Interviewer: Which surface does this 93-residue minibinder cover on its target, a DUF1876 domain-containing protein from Actinomycetes?

Target: MHQDKDWQLTVHISEQDRYTEAEAKLSTPNGTLTGRGVARRNPRDADVPSIGDELAVSRALSELSHGLLDAAAREISQIEHRKVRLTH

Starting binder: MKRKRKRIISFSISLSIDLDVDDDSKAVEELYVAVRILEFLVELFVKFEREYGEDDDEDFDNWYELGQMKKKYKEAERLYKKVKKILKELKKS

Folding the sequences together gives this model.
Amino acid sequence: MHQDKDWQLTVHISEQDRYTEAEAKLSTPNGTLTGRGVARRNPRDADVPSIGDELAVSRALSELSHGLLDAAAREISQIEHRKVRLTH
Amino acid sequence: MKRKRKRIISFSISLSIDLDVDDDSKAVEELYVAVRILEFLVELFVKFEREYGEDDDEDFDNWYELGQMKKKYKEAERLYKKVKKILKELKKS
Repeated sequence: MHQDKDWQLTVHISEQDRYTEAEAKLSTPNGTLTGRGVARRNPRDADVPSIGDELAVSRALSELSHGLLDAAAREISQIEHRKVRLTH
Repeated sequence: MKRKRKRIISFSISLSIDLDVDDDSKAVEELYVAVRILEFLVELFVKFEREYGEDDDEDFDNWYELGQMKKKYKEAERLYKKVKKILKELKKS
């Protein structure tokens, strides 16, 4: 039996001065995961607001993906331990 | 700040899973989403490299982050494939 699931990832962006903060939230079967990212522009570089936003979002998503991988690794470990018990 | 302060980016990921073992399907879903997110991040950092490459002083930190993202993407793909093999073996037993 196949089951299609949609996962929604939302990112909120806050720009203040030369900093962009981003927070990514993802609802998973195991709960809500979050990631935060901050980006600052080099004062000597041209000011391009979309680049700062994208970099902050990328860092938030990177942290979120680390949380997903950690959660999955723990579930894989539990599955492997259960297999050992069942075959013993 | 003189600009809009809030932006929302939404991802919609569809995942088809055979429901043999509840814990196994959760791990597959998490790994699939992680792979999709990391794939998006690699594409985004490639855009950063292109845009900063046009600007002078694209620094070593941005190149370092792109390298780190590519490594994480490859690791996530390996874990995804590994989990699929484990679930396939469990389904046979």

Designer: Mainly a long helix and the neighboring strand. The binder's first helix lies against target Trp7, Leu61 and Leu68, flanked by its own strand and second helix. All structures and outcomes here are computed; none of these binders has been made or measured.

Interviewer: We compare each variant with the reference, the best binder so far. What does Lys26Arg/Leu31Ile do?

Designer: It ranks worse. In the first helix, Lys26 grazes target Glu75 and Leu31 meets target Ala72. The variant cannot be placed reliably, so contacts offer no explanation.

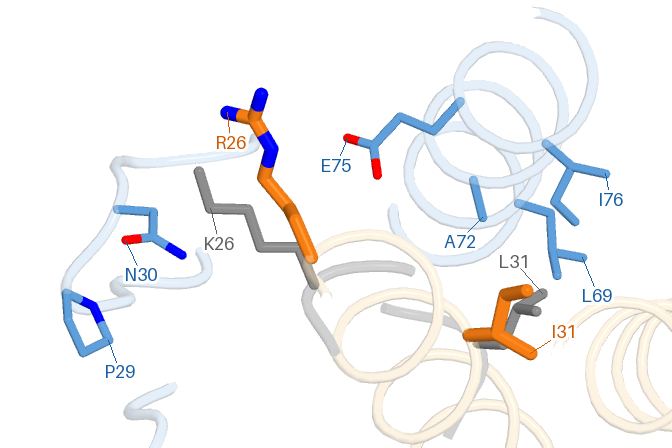
Lys26Arg/Leu31Ile near target Ala72 and Glu75, with old side chains gray, new ones orange and target residues blue. In every panel, a dashed line is a polar contact in that particular model; the description keeps to bonds found in a majority of the models.

Interviewer: And Asp18Asn/Phe45Pro?

Designer: Predicted binding is weaker, with no dependable pose. Strand residue Asp18 only brushes target His2, while Phe45 covers target Leu55 and Ser58. Proline may disrupt the first helix.

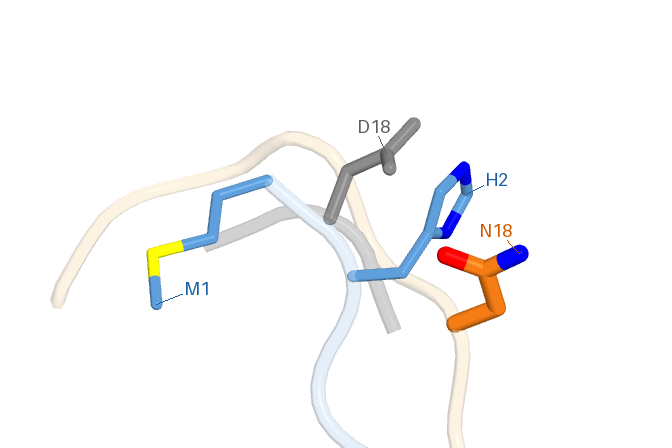
Asp18Asn, overlaid on the earlier pose, near target Met1 and His2.

Interviewer: What about Arg5Tyr/Leu38Val?

Designer: It ranks worse, and its placement is uncertain. Loop residue Arg5 hardly reaches target Glu15; helical Leu38 rests against target Ser65, which shorter valine might miss.

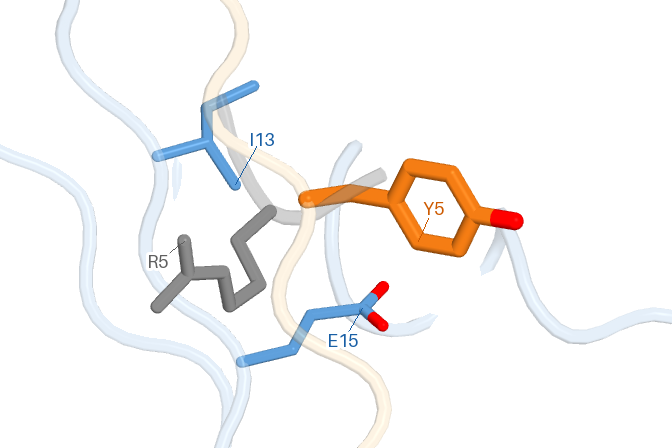
Arg5Tyr near target Ile13 and Glu15.

Interviewer: Ala34Asn/Ile86Phe?

Designer: It is predicted to bind worse. Ala34 nestles against target Leu68 and Leu69, and second-helix Ile86 meets target Glu80. The new contacts are unclear, but polar asparagine probably suits those leucines poorly.

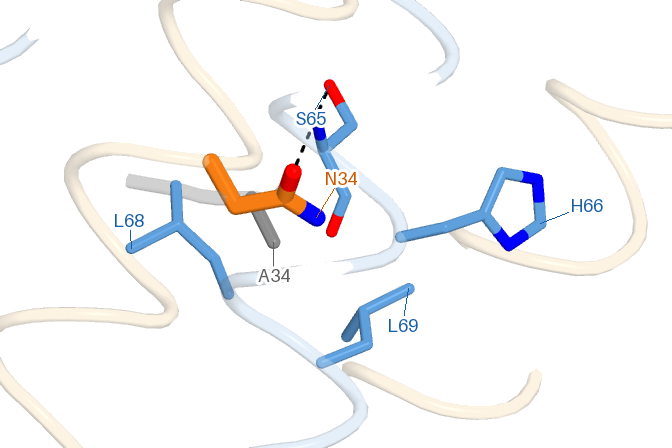
Ala34Asn beside target Leu68 and Leu69.

Interviewer: How does Ile17Leu/Glu29Asp fare?

Designer: It ranks about the same, so the reference stays. On the strand, Leu17 gains a backbone hydrogen bond with target Lys5 and touches target Trp7. Helical Asp29, still negative, keeps the salt bridge to that lysine but loses the packing against it.

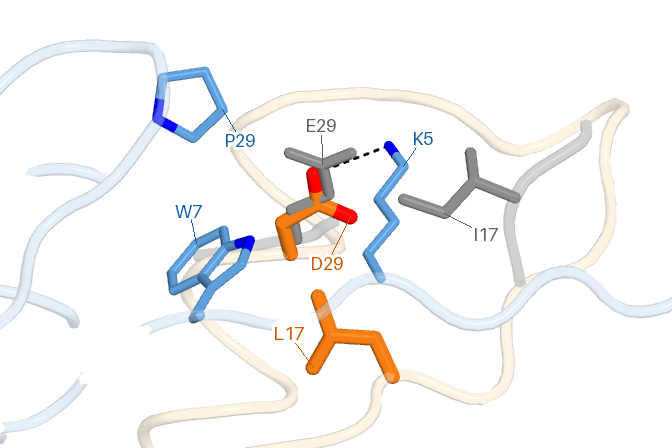
Ile17Leu/Glu29Asp near target Lys5 and Trp7.

Interviewer: And Asp23Val/Glu29Asp/Leu38Gly?

Designer: It ranks worse, with no trustworthy pose. Loop residue Asp23 has no steady partner. Glycine removes the side chain facing target Ser65 and may loosen the helix.

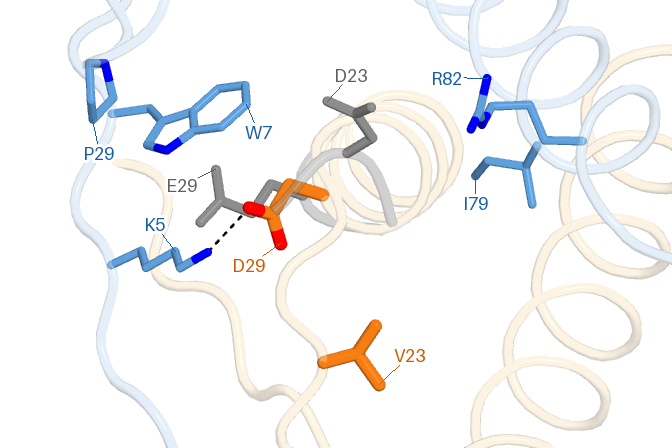
Asp23Val/Glu29Asp with target Lys5, Trp7 and Ile79.

Interviewer: Arg3Met/Ala34Gly?

Designer: Predicted binding is weaker and the arrangement unresolved. Arg3, in a loop, makes no lasting contact, so losing alanine's methyl against target Leu68 and Leu69 seems the likelier cause.

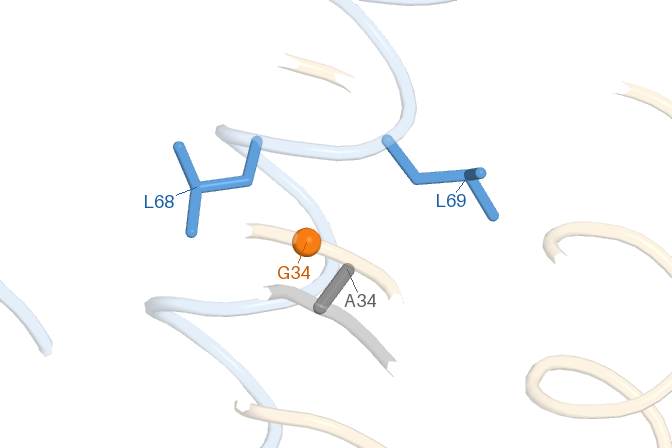
Ala34Gly beside target Leu68 and Leu69.

Interviewer: What happens with Glu29Leu/Leu41Phe?

Designer: It ranks worse. Leucine cannot keep the salt bridge to target Lys5, and a rigid ring may fit poorly where Leu41 meets target Ser58, Leu61 and Ser62. Without a reliable pose, either could be responsible.

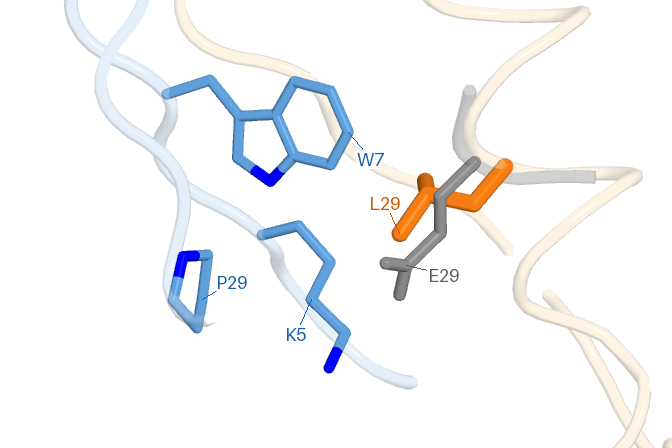
Glu29Leu near target Lys5 and Trp7.

Interviewer: Lys4Phe/Phe40Thr?

Designer: This variant is predicted to bind worse, in an uncertain position. Loop residue Lys4 has no stable contact, whereas helical Phe40 covers target Leu61. Threonine probably offers too little nonpolar surface there.

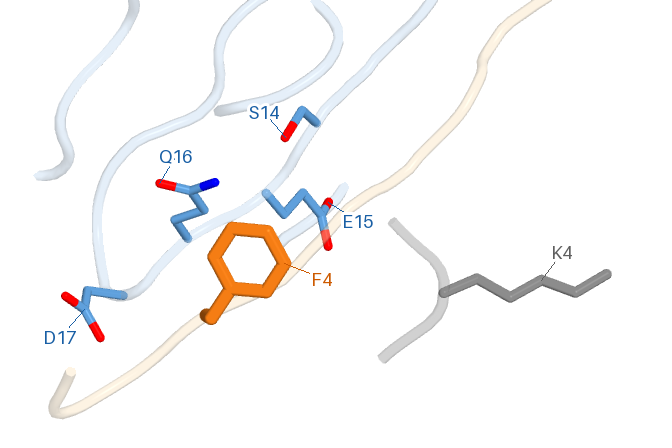
Lys4Phe, overlaid on the earlier pose, near target Glu15 and Gln16.

Interviewer: And Ser14Thr/Asp55Ile?

Designer: It ranks better and becomes the reference. Neither old residue has a steady contact. Thr14, whose branched shape suits strands, touches target Asp6 and hydrogen-bonds to target Gln8. Ile55, late in the first helix, just grazes target Ile51. The pose also shifts, and neither edit can take sole credit.

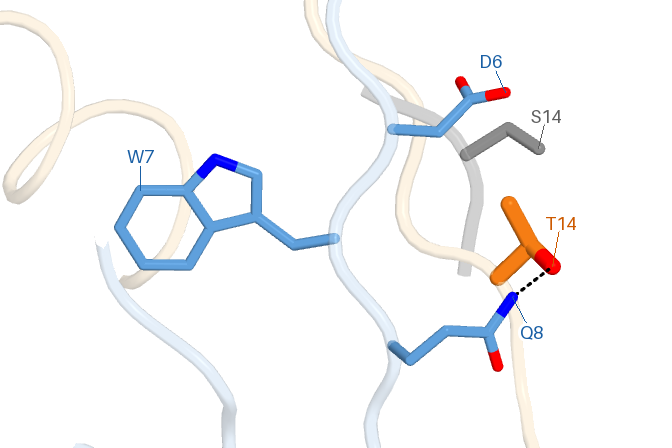
Ser14Thr near target Asp6 and Gln8, with the old binder overlaid on the new pose.

Interviewer: What about Ile17Leu/Leu41Met/Phe48Tyr?

Designer: Predicted binding is far stronger, and all three carry forward. Leu17 keeps the backbone bond to target Lys5 and adds target Trp7. Met41 retains target Ser58 and Leu61, adding contact with Ser62 and a backbone hydrogen bond to Ser58; its flexible chain may fit this surface more easily. Tyr48 stays on target Ile51 and trades target Glu54 for Leu55.

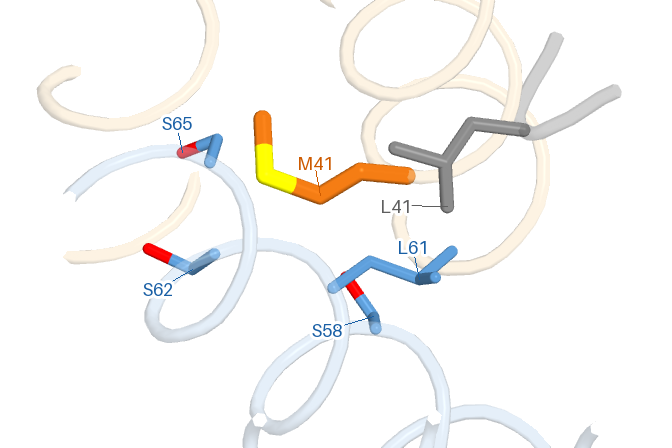
Leu41Met among target Ser58, Leu61 and Ser62.

Interviewer: Leu17Ile/Lys72Asn?

Designer: The ranking is essentially unchanged, and neither edit is kept. Ile17 loses target Trp7. In the second helix, Asn72 swaps lysine's hydrogen bonds to target Ser62 and His66 for bonding to Ser58 as the pose shifts. Either isomer seems acceptable at binder position 17.

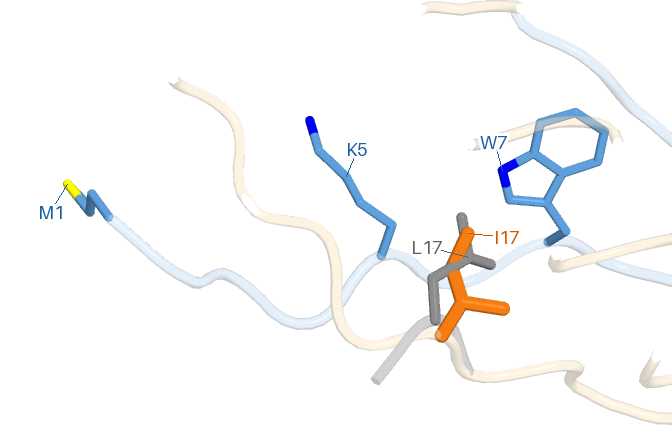
Leu17Ile near target Lys5 and Trp7.

Interviewer: How about Ser10Gly/Glu65Met?

Designer: It ranks far worse. Strand residue Ser10 loses its hydrogen bond to target His12. Second-helix Glu65 gives up its salt bridge with target Arg59, and methionine instead meets target Arg41, Ile51 and Leu55. That packing apparently cannot replace the polar links.

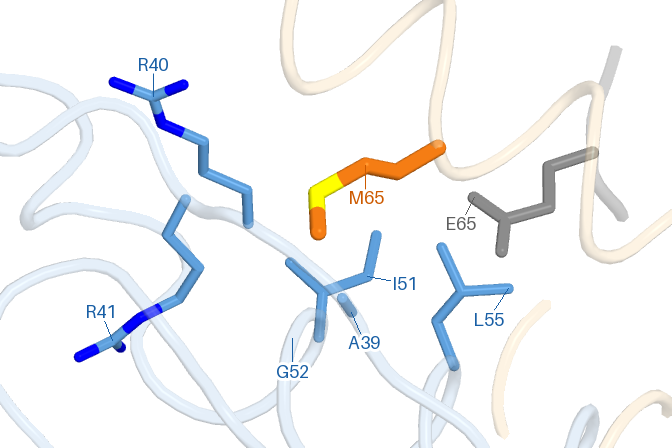
Glu65Met near target Arg41, Ile51 and Leu55, with the old binder overlaid on the new pose.

Interviewer: Lys6Leu/Ile9Pro/Glu30Phe?

Designer: Predicted binding is much weaker. Loop position 6 moves from the target's strand to its Glu54, and helical Phe30 adds contact with target Trp7. Pro9 loses isoleucine's backbone bond to target Ile13. Proline lacks an amide hydrogen and plausibly disrupts strand pairing, though its effect is not isolated.

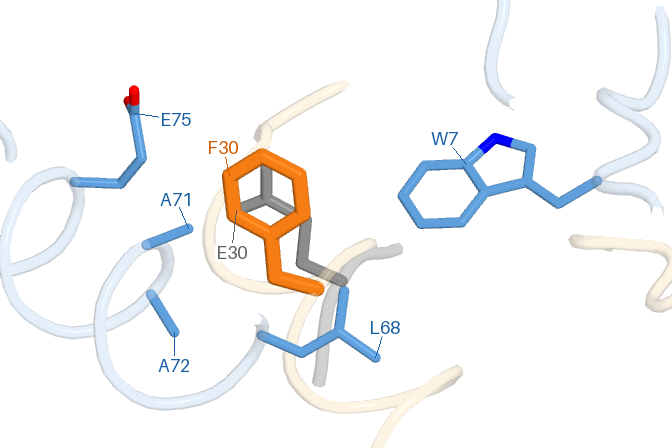
Glu30Phe among target Trp7, Leu68, Ala72 and Glu75.

Interviewer: And Glu30Asn/Phe45Met?

Designer: It ranks far worse. Glu30 reaches target Leu68, Ala71 and Ala72, but Asn30 keeps only the leucine. Met45 holds target Ser58 and loses Leu55. Reduced coverage at both sites may explain it.

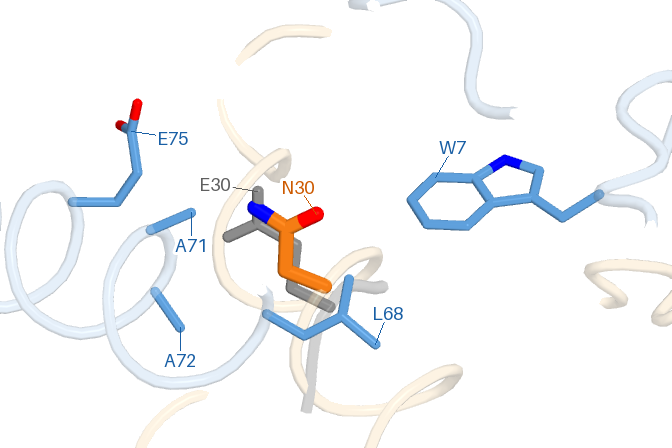
Glu30Asn near target Leu68, Ala71 and Ala72.

Interviewer: Lys26Val/Glu30Ala?

Designer: It is predicted to bind far worse, with no clear pose. Valine cannot form Lys26's salt bridge to target Glu75, and alanine is probably too short to span Glu30's patch.

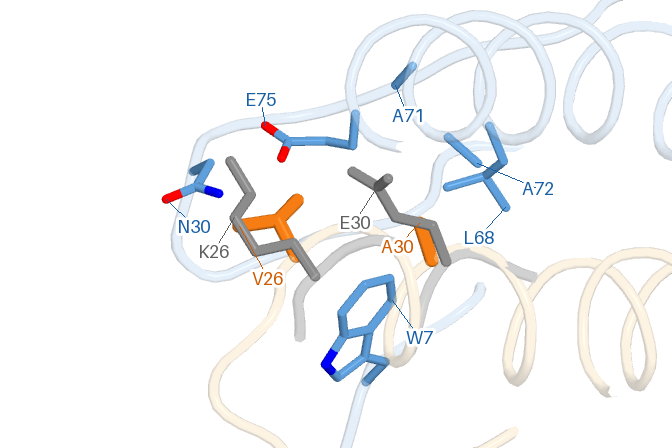
Lys26Val/Glu30Ala near target Ala71, Ala72 and Glu75.

Interviewer: What does Val21Pro/Glu30Phe do?

Designer: It ranks better and is the new reference. In the loop, Pro21 touches target His2, where valine had no steady partner. Phe30 gives up target Leu68 and a hydrogen bond to Ala72, but lies against target Trp7, Ala71, Ala72 and Glu75, and removes a negative charge near that glutamate. This suggests the companion edits caused the earlier Phe30 variant's drop.

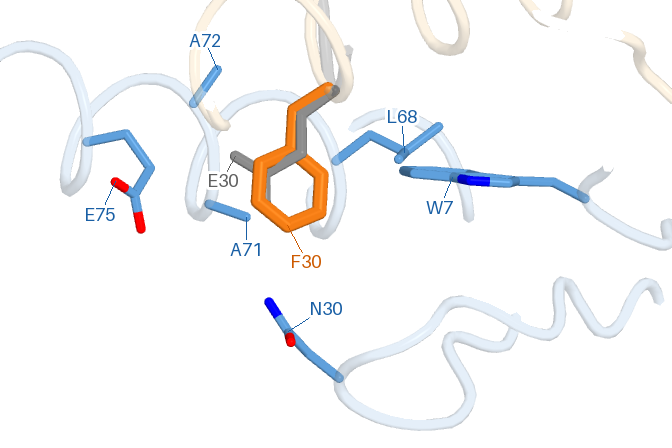
Glu30Phe among target Trp7, Ala71, Ala72 and Glu75.

Interviewer: And Ser12Trp/Asp24Tyr?

Designer: Predicted binding is weaker. Loop position 24 has no steady contact either way. Trp12 trades serine's hydrogen bond to target Thr10 for contact with target Asp6 and Gln8. Backbone partners change too, suggesting the bulky ring pushes the strand out of register.

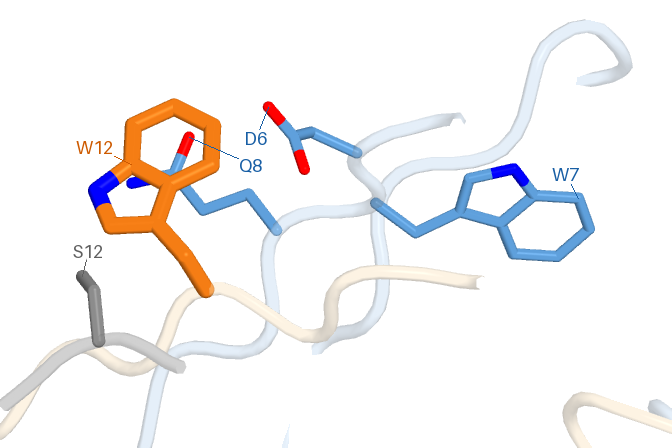
Ser12Trp near target Asp6 and Gln8, with the old binder overlaid on the new pose.

Interviewer: Which design is best overall?

Designer: The one carrying Ser14Thr/Ile17Leu/Val21Pro/Glu30Phe/Leu41Met/Phe48Tyr/Asp55Ile. It ranks far better than the start, with a confidently predicted interface.

Its sequence: MKRKRKRIISFSITLSLDLDPDDDSKAVEFLYVAVRILEFMVELFVKYEREYGEIDDEDFDNWYELGQMKKKYKEAERLYKKVKKILKELKKS

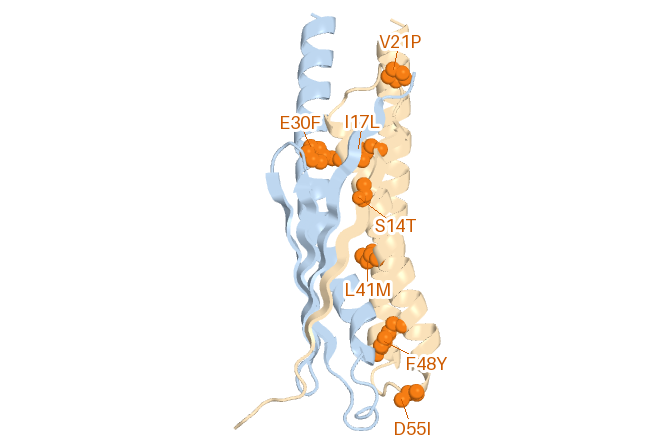
The final complex, target pale blue and binder pale orange, with side chains that differ from the start as orange spheres.

Interviewer: What does this target want from a binder?

Designer: The predictions favor a binder strand, positions 7 to 17, paired backbone to backbone with the target's, with small polar side chains at 10, 12 and 14 and leucine or isoleucine at 17.

On the binder's first helix, they favor a largely nonpolar face: phenylalanine at 30, 40 and 45, alanine at 34, isoleucine at 37, leucine at 38, flexible methionine at 41 and tyrosine at 48. Around it, binder Glu29, Lys47 and Glu65 pair with target Lys5, Glu54 and Arg59, respectively.

They disfavor proline or glycine within the strand or first helix, bulk at 12, shrinking the helix's contact residues, and removing salt bridges. Because every variant combines edits, each single-position preference remains an inference.